# Designing a nanobody against a winged helix-turn-helix protein

The target is a winged helix-turn-helix domain-containing protein from Pseudomonadota, possibly shown here as just one domain of it.

Target sequence: MVNTSRDHPNSGAAQRQRLLHRLRKGPATTIELRRDLDILMPAARVHELRHKHGEPIELVWTEAYTDAGRKHRVGLYLLHSGNGAGS

Starting nanobody (VHH): QVQLQESGGGLVQPGGSLRLSCAASGSVSSIYLMGWYRQAPGKQREQVATILNSGTIFYADSVKGRFTISRDNAKNTVYLQMNSLKPEDTAVYYCNAYGRTSPDRFSRSWGQGTQVTVSS

Predicted structure:
């Protein structure tokens, strides 16, 4: 018998844990969070982390060049370093 | 694929200064940001400073006013000028780059780390 709530690989809690773990390593695009971390709605998970868990996550913007040479704005989620409680 | 080469770590007395350098090579046109993280023994790796391609800069609160990140775009190199160093700044400092490898794929690259020791 499988305990689906605790062991579900893509529950909201599991997604928040993966998202937070990933952002501790640096900023990430929304596309990376969706495709590589299997987080369908990254904005919703960030909202929960910010407002229910107090995590200092901000959406920030940078620019880069595409392979075709055009300049594009790129959005990133960034976790500010601070005295988060850890654990 | 981005390779990062760090330099500039060492041993200094409290109040001293160090300048870290990190040169990026390889697929550097696809980099969105570069920065520095640090990890002290028994602690989690923490962000120190990040510079976005747009020029926007972020610092950890613990280093703001003492550390300055900068970038030489012609050399694809970032620097971390560390002034007023404290024993609490002792850590291995890692250079980091984040960017695109294909339209839907991204990678983070890390340097090997450079030791900074601030001894009282």
């Amino acid at each position: 018998m499988v305990n689906t709530s605790r062991d579900h690989p893509n529950s909201g809690a599991a997604q928040r844990q993966r998202l937070l773990h990933r952002l501790r390593k640096g900023p990430a695009t929304t596309i990376e969070l969706r495709r590589d971390l299997d987080i369908l709605m990254p904005a919703a998970r960030v909202h929960e982390l910010r407002h229910k868990h107090g995590e200092p996550i901000e959406l920030v913007w940078t620019e880069a060049y595409t392979d075709a040479g055009r300049k594009h704005r790129v959005g990133l989620y960034l976790l500010h370093s601070g005295n988060g409680a850890g654990s | 694929q981005v390779q990062l080469q760090e330099s500039g770590g060492g041993l200094v007395q409290p109040g001293g200064s160090l300048r870290l350098s990190c040169a990026a090579s390889g697929s550097v046109s696809s980099i969105y940001l570069m920065g520095w993280y640090r990890q002290a023994p028994g602690k989690q790796r923490e962000q120190v400073a990040t510079i976005l391609n747009s020029g926007t800069i972020f610092y950890a609160d613990s280093v703001k006013g003492r550390f300055t990140i900068s970038r030489d775009n012609a050399k694809n190199t970032v620097y971390l000028q560390m002034n007023s160093l404290k024993p609490e700044d002792t850590a291995v400092y890692y250079c980091n780059a984040y960017g695109r490898t294909s339209p839907d794929r991204f990678s983070r690259s890390w340097g090997q780390g450079t030791q900074v020791t601030v001894s009282s």

The site has two neighbouring parts. One is built from the target's helical residues Arg22, Lys25, Ile31, Glu32 and Arg35, with the loop from Gly26 to Thr29. The other is a strand surface that includes Val60, the stretch from Thr62 to Thr66, Leu76 and Leu78, with Asp67 and His80 in adjoining loops. Initially the binder's CDR2 lies on the strands, while CDR1 and CDR3 reach both parts.

Numbering is sequential along each chain rather than by an antibody scheme. Nothing here has been made or measured: all structures and binding effects are predictions. Each variant changes the binder and is compared with the running best, which begins as the starting design.

## 1. L52K and R100G

Together, L52K in CDR2 and R100G in CDR3 score far below the starting design. The binder's Leu52 originally rests against the target's Val60 and Thr62, while its Arg100 forms a salt bridge with Asp67 and a hydrogen bond to the Tyr65 backbone. The variant cannot be placed reliably on the target. Lysine brings charge to a largely nonpolar patch and glycine removes a whole side chain, so either could be responsible.

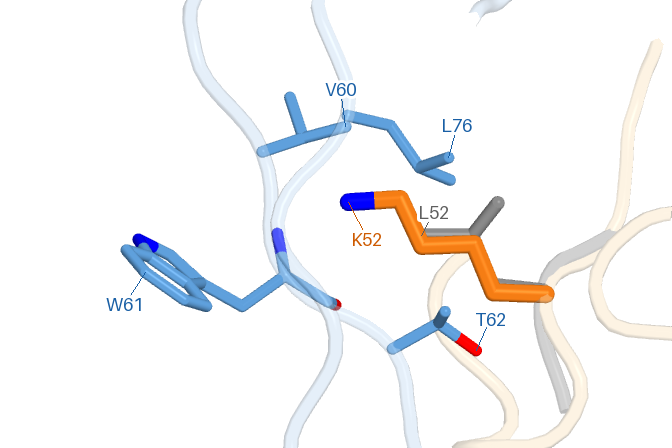
L52K laid onto the earlier pose, with the old side chain gray, the new one orange and target residues Val60, Trp61, Thr62 and Leu76 blue. Here and below, any dashes link polar atoms that lie close in one sampled model; the discussion ignores those that don't recur across predictions.

## 2. N96G

The N96G variant is predicted to bind much worse. Asn96, at the base of the binder's CDR3, has no consistent contact with the target, yet glycine here leaves the binding mode uncertain. Direct contacts do not explain this; perhaps the asparagine supports the loop's shape.

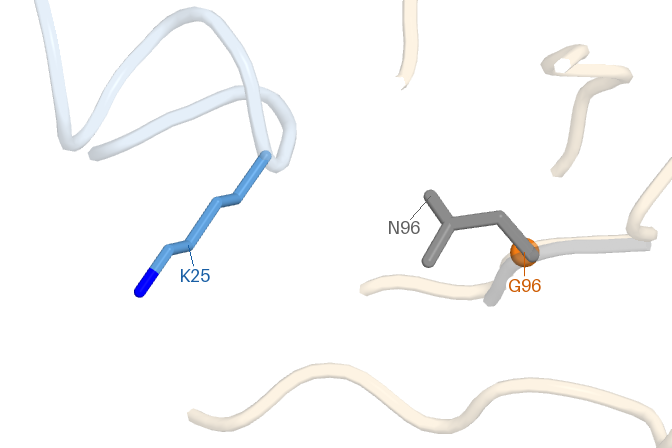
N96G, shown with the target's Lys25.

## 3. R100Q

With R100Q, the design outperforms the starting nanobody in silico and becomes the running best. Glutamine gives up the salt bridge to the target's Asp67, keeps the hydrogen bond to the Tyr65 backbone, and settles against Ala64 and Tyr65. A shorter, neutral side chain seems to fit this strand more closely.

The pose also shifts. The binder's Tyr32 leaves Thr29 and Ala64 and trades its backbone hydrogen bond with Thr62 for a bond to the Glu63 backbone. The binder's Phe58 reaches the target's Glu58, and its Tyr98 reaches Pro27, so the benefit may be spread across the interface.

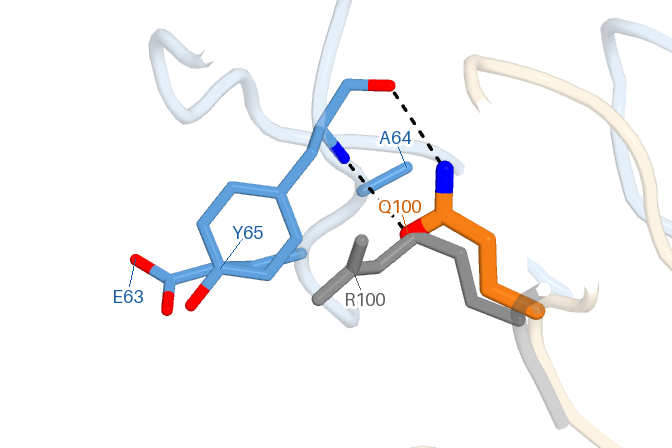
R100Q near the target's Glu63, Ala64 and Tyr65, with the old binder laid onto the new pose.

## 4. P103D

P103D, in CDR3, is expected to make a weaker binder. Like proline, aspartate lies against the target's Thr66 and Asp67, but it sets one negative charge beside another. The binder's Asp104 also loses its backbone-to-backbone hydrogen bond with Tyr65, and its Asp61 loses touch with Gly82. Repulsion may contribute, as may the loss of a proline ring that restrains the loop.

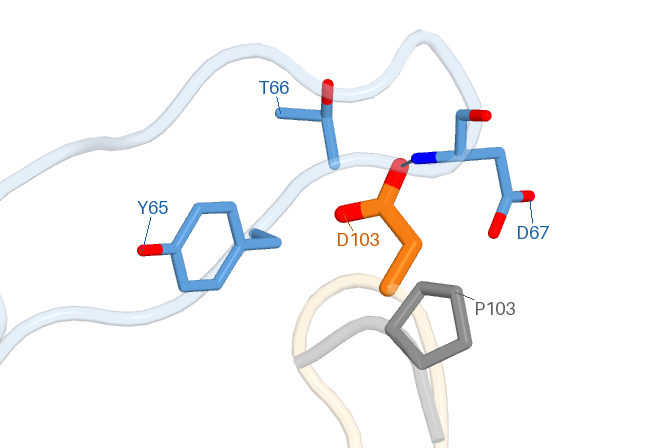
P103D beside the target's Tyr65, Thr66 and Asp67.

## 5. F58R

The CDR2 change F58R scores about level with the running best and is not kept. Phenylalanine sits against the target's Glu58 and His80. Arginine forms a salt bridge with Glu58 and both touches and hydrogen-bonds to His80. These polar interactions apparently only replace what the ring supplies, perhaps because charged groups must shed water to pair.

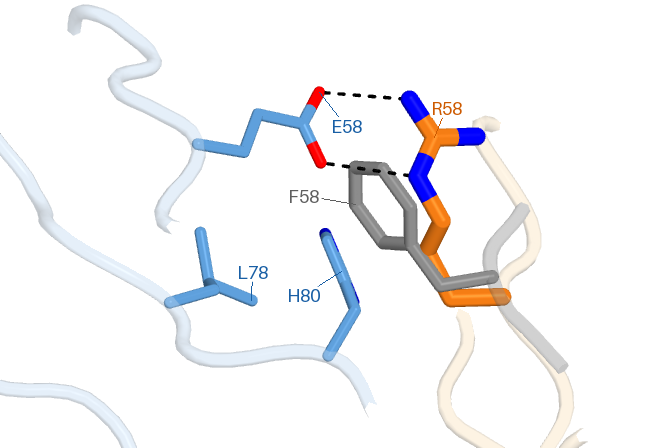
F58R with target residues Glu58, Leu78 and His80.

## 6. Y32L

Y32L, in CDR1, underperforms by a wide margin in silico. Leucine preserves the tyrosine's contact with the target's Thr62 but has no hydroxyl to bond to the Glu63 backbone. Although the binder's Asn53 gains a hydrogen bond to Thr62, its Asp104 loses contact with Ile31 and its bonds to Tyr65 and His72. The tyrosine seems to help position even the CDR3 side of the interface.

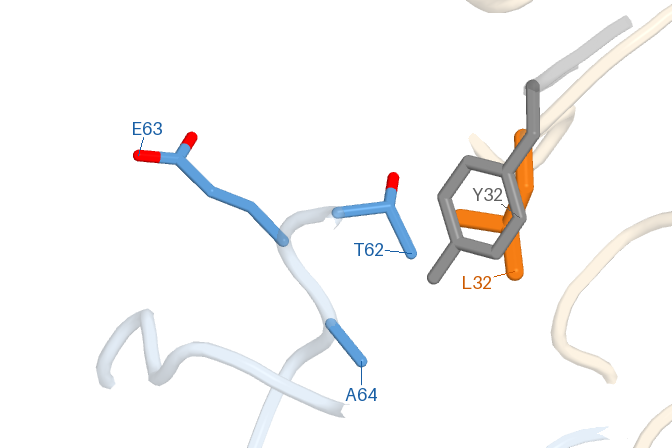
Y32L next to the target's Thr62, Glu63 and Ala64.

## 7. F58K and R105Q

The variant combining F58K with the CDR3 change R105Q is predicted to bind worse. The binder's Lys58 forms a salt bridge with the target's Glu58 and still touches His80. Gln105 removes a positive charge near the target's Arg35, but only grazes that residue, whereas Arg105 rests against it. Both changes look electrostatically favorable. Lost surface contact may outweigh that, though their effects cannot be separated.

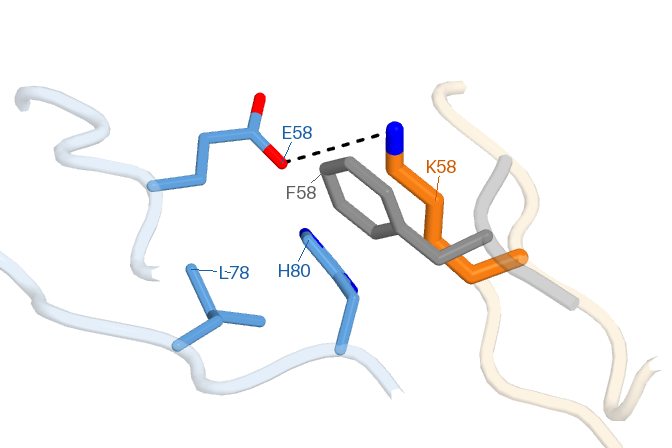
F58K with the target's Glu58, Leu78 and His80.

## 8. R108K

R108K, near the end of CDR3, leaves predicted binding essentially unchanged and is not adopted. Lysine makes the same hydrogen bond to the target's Lys25 backbone as arginine and carries the same charge, which suggests that the guanidinium group offers nothing special here.

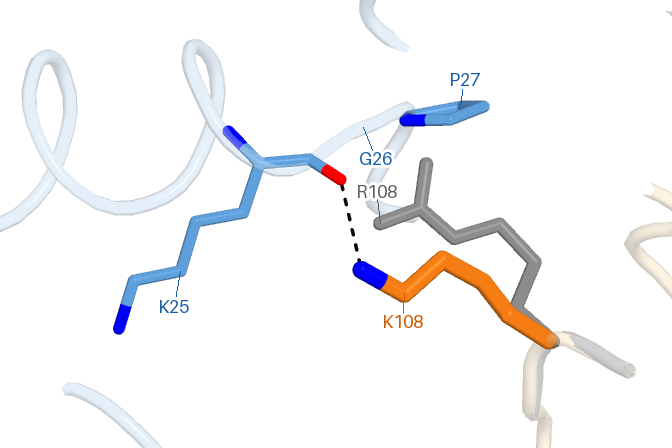
R108K alongside target residues Lys25, Gly26 and Pro27.

## 9. S102G

S102G scores above the running best and is carried forward. Ser102 in the binder's CDR3 has no lasting target contact, and glycine only brushes the target's Tyr65. So faint a contact hardly explains the gain. Glycine allows backbone angles that other residues resist, and may ease the turn just before the binder's Pro103.

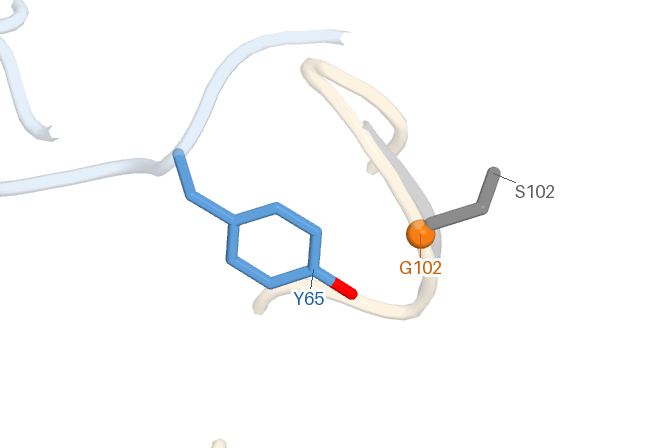
S102G near the target's Tyr65.

## 10. Y98I

The CDR3 variant Y98I is expected to be a far weaker binder. The binder's Tyr98 lies against the target's Pro27, Glu32 and Leu76, and hydrogen-bonds to Glu32 and the Thr29 backbone. With isoleucine, no dependable binding mode emerges. It is hydrophobic but lacks the flat ring and hydroxyl that seem to tie the two parts of the site together.

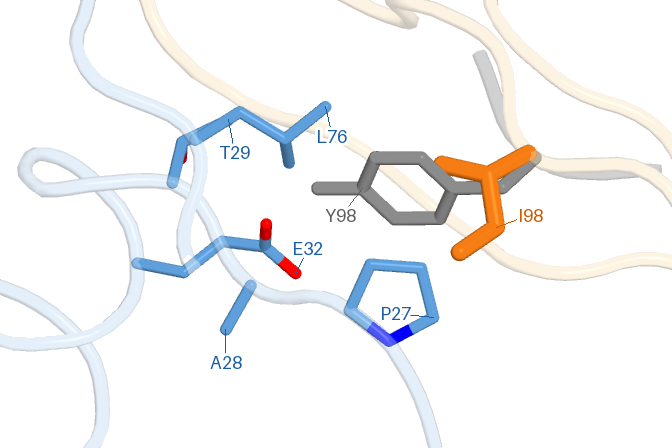
Y98I laid onto the earlier pose, among the target's Pro27, Ala28, Thr29, Glu32 and Leu76.

## 11. P103L and F106W

Making P103L and F106W together in CDR3 gives a design that scores far below the running best. Leucine fails to maintain proline's contacts with the target's Tyr65, Thr66 and Asp67. Tryptophan keeps phenylalanine's contacts with Thr29, Ile31 and Glu32 but misses Ala64.

The pose moves as well. The binder's Tyr32 loses its bond to Glu63, returning to Thr62 for a hydrogen bond and to Ala64 and Val74 for contact, while its Tyr98 leaves Leu76. An altered loop, an oversized ring or both could be the cause.

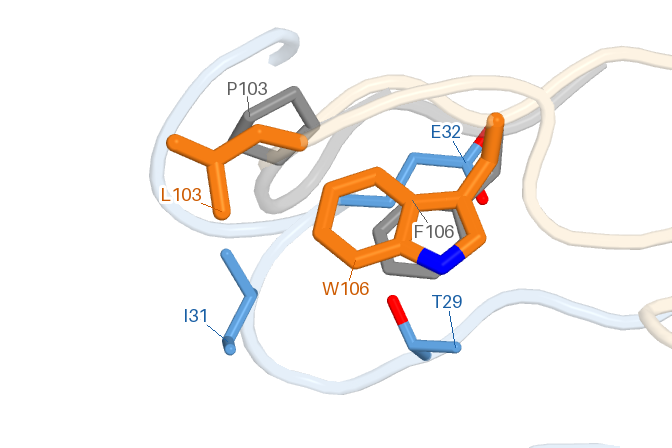
F106W, from the variant with P103L, near the target's Thr29, Ile31 and Glu32, with the old binder laid onto the new pose.

## 12. P103F

On its own, P103F underperforms the running best in silico. Phenylalanine reaches the target's Thr66 and Asp67 but loses proline's contact with Tyr65. Since a neutral replacement also costs something, proline's compact shape and backbone restraint probably matter, whatever the charge.

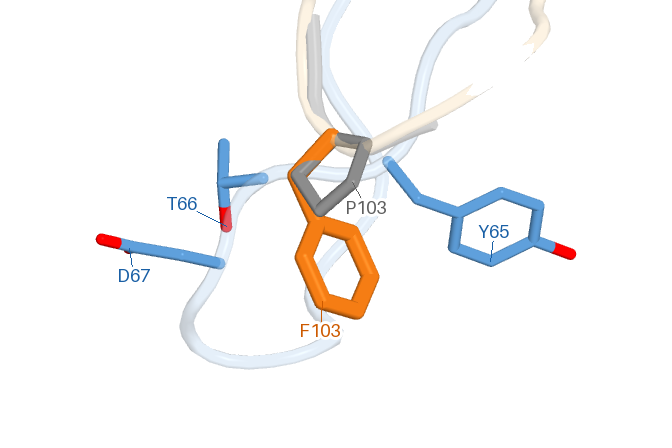
P103F with the target's Tyr65, Thr66 and Asp67.

## 13. L52P and R108M

The pair L52P and R108M is predicted to bind better, and both changes enter the running best. In CDR2, proline touches the target's Leu78 where leucine touched Val60. In CDR3, methionine gives up arginine's contact and hydrogen bond with Lys25 and lies along Gly26 and Pro27, a loop surface suited to a nonpolar chain.

The binder's Tyr32 and Leu33 also gain contacts with Leu76 and Leu78 respectively, and its Thr56 backbone bonds to the target's Glu58. The binder's Phe58 leaves Glu58, and its Tyr98 no longer presses against Glu32, though their hydrogen bond remains. Better coverage of the target's leucines is a plausible reason for the gain, but neither change can be credited alone.

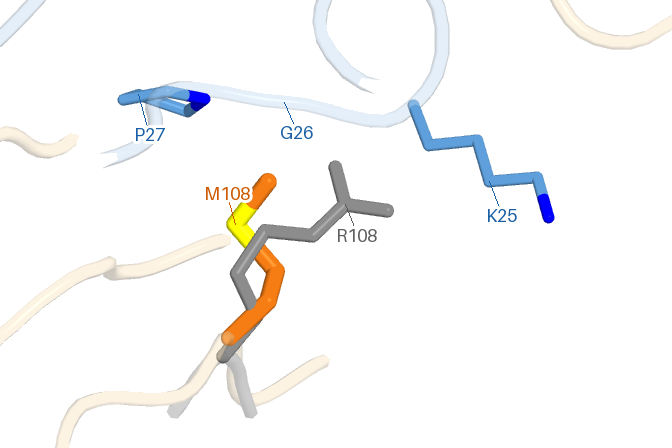
R108M beside the target's Lys25, Gly26 and Pro27.

## 14. D104L

D104L scores much the same as the running best, so aspartate stays in this CDR3 position. Leucine loses the hydrogen bond to the target's His72, adds contact with Thr66, and still touches Ile31. Its backbone keeps the hydrogen bonds to Arg35 and Tyr65. Backbone placement appears to count for more here than side-chain charge.

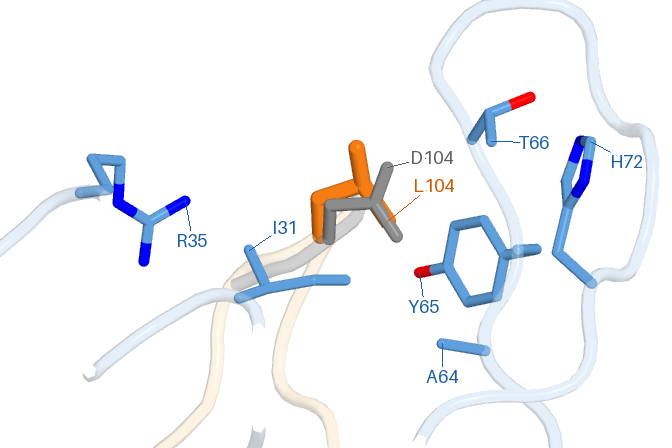
D104L among target residues Ile31, Arg35, Tyr65, Thr66 and His72.

## 15. P103I

With P103I, the nanobody is expected to be a weaker binder. Isoleucine retains the contacts with the target's Thr66 and Asp67, and the binder's Tyr32 gains one with Glu63. However, the binder's Asp104 loses its bonds to the Tyr65 backbone and His72. This again suggests that proline helps set up the backbone of its neighbour.

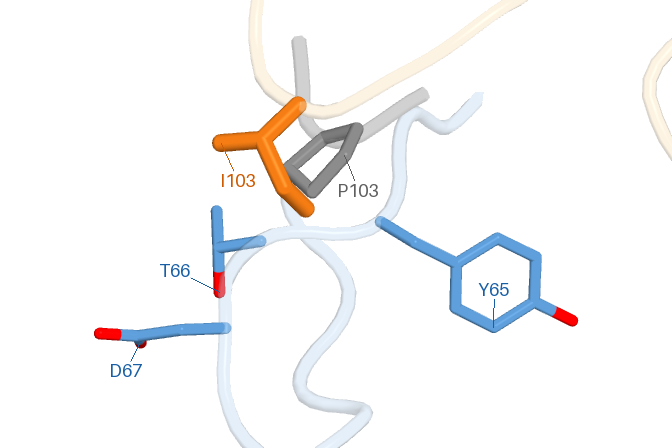
P103I near the target's Tyr65, Thr66 and Asp67.

## 16. S54T

In silico, S54T in CDR2 performs about as well as the running best and is set aside. Serine only skims the target's Val60, and threonine skims both Val60 and Trp61. At this edge of the interface, an extra methyl group seems to bury too little surface to matter.

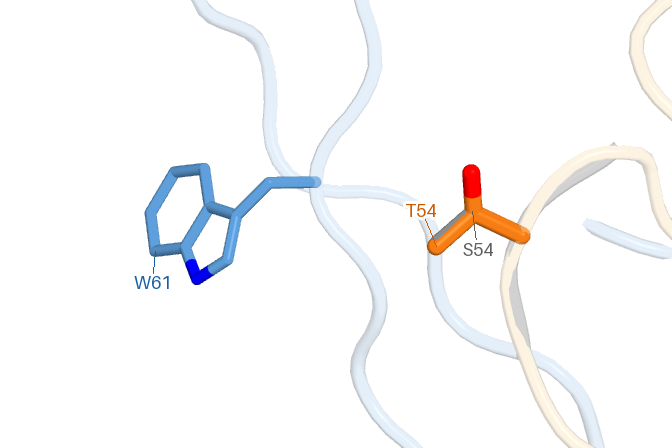
S54T with the target's Trp61.

## 17. Y98S

Y98S is predicted to bind far worse. Serine makes only glancing contact with the target's Pro27 and loses Leu76 and the hydrogen bonds to Thr29 and Glu32. The pose shifts, bringing the binder's Leu33 onto Leu76 and its Thr50 onto Leu78, while its Tyr32, Pro52 and Thr56 lose their links to Glu63, Leu78 and Glu58 respectively. A hydroxyl apparently helps little without the ring that carries it out to its partners.

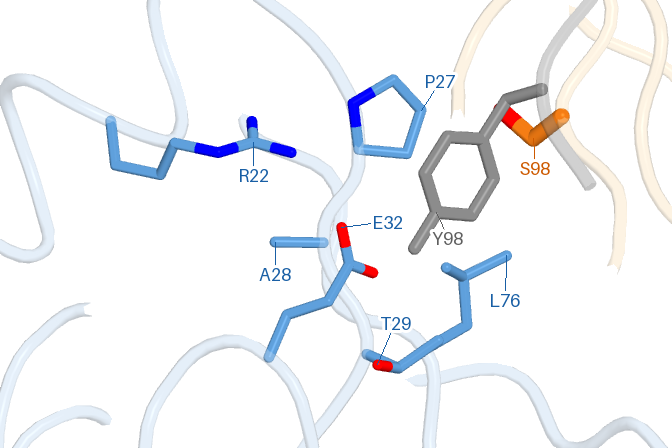
Y98S with the target's Arg22, Pro27, Thr29, Glu32 and Leu76.

## 18. Y32D

Y32D scores below the running best. Aspartate still touches the target's Thr62 and Leu76 and makes a hydrogen bond to Thr62, but the bond to the Glu63 backbone disappears. As with leucine, a shorter side chain seems unable to stand in for tyrosine, even when it finds another polar partner.

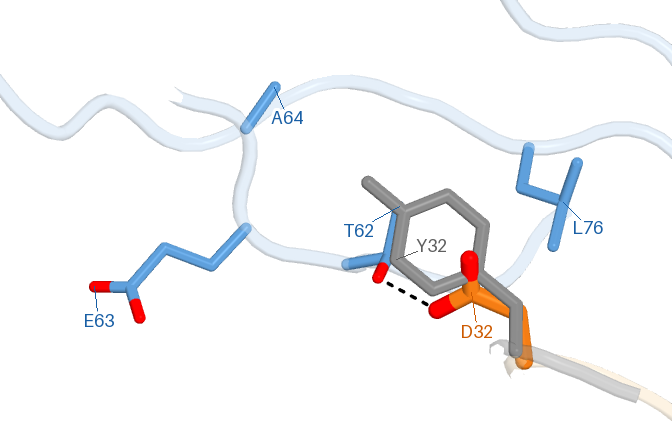
Y32D beside target residues Thr62, Glu63, Ala64 and Leu76.

## 19. Y98N

The Y98N variant underperforms heavily in silico. Asparagine touches the target's Pro27 but keeps neither the Leu76 contact nor the bonds to Thr29 and Glu32. The pose shifts: the binder's Leu33 and Pro52 leave Leu78, and its Tyr32 loses the Glu63 bond. New contacts from the binder's Leu33 to Leu76 and its Phe58 to Glu58 do not compensate. Tyrosine's combination of reach, ring and hydroxyl seems to be what counts.

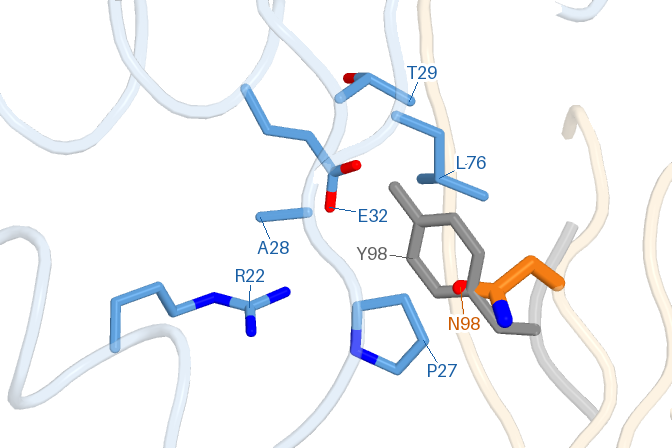
Y98N with the target's Arg22, Pro27, Thr29, Glu32 and Leu76.

## What this target wants from a binder

The best design overall is variant 13, which carries L52P, R100Q, S102G and R108M. It is predicted to bind far better than the starting nanobody, and its interface is modelled with confidence.

Final sequence: QVQLQESGGGLVQPGGSLRLSCAASGSVSSIYLMGWYRQAPGKQREQVATIPNSGTIFYADSVKGRFTISRDNAKNTVYLQMNSLKPEDTAVYYCNAYGQTGPDRFSMSWGQGTQVTVSS

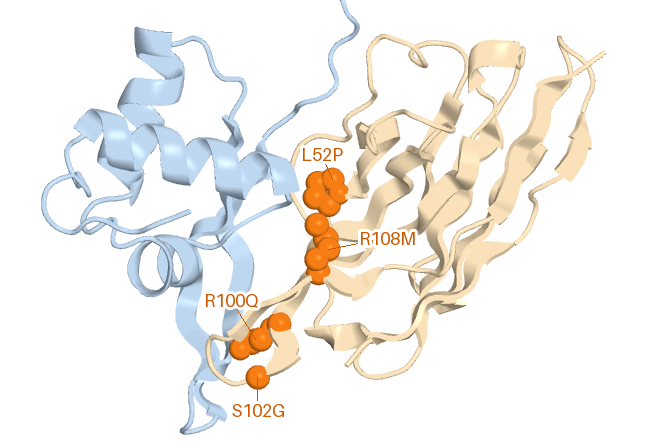
The whole final complex, with the target pale blue, the binder pale orange and the side chains that differ from the start as orange spheres.

Above all, the predictions favor tyrosines at binder positions 98 and 32. Tyr98 spans the target's Pro27 and Leu76 while bonding to Thr29 and Glu32. Tyr32 covers Thr62 and Leu76 while bonding to the Glu63 backbone. Every smaller replacement tried lowers predicted binding.

In CDR3, they favor a neutral, polar glutamine at 100, glycine at 102 and proline at 103, which together follow the target from Ala64 to Asp67. The binder's residue 104 contributes backbone bonds to Arg35 and Tyr65 and can be aspartate or leucine. Its Phe106 covers Thr29, Ile31, Glu32 and Ala64, though it is never changed alone. Nonpolar Pro52 and Met108 are favored as a pair, meeting the target's Leu78 and its Gly26–Pro27 loop. Binder position 58 accepts phenylalanine or arginine, and 54 accepts serine or threonine.

The predictions argue against replacing either tyrosine, giving up Pro103, or putting glycine at 96 despite that position's lack of steady contact. They also give little reason to chase salt bridges: close fit, hydrogen bonds to the target's backbone and a well-shaped CDR3 appear to matter more.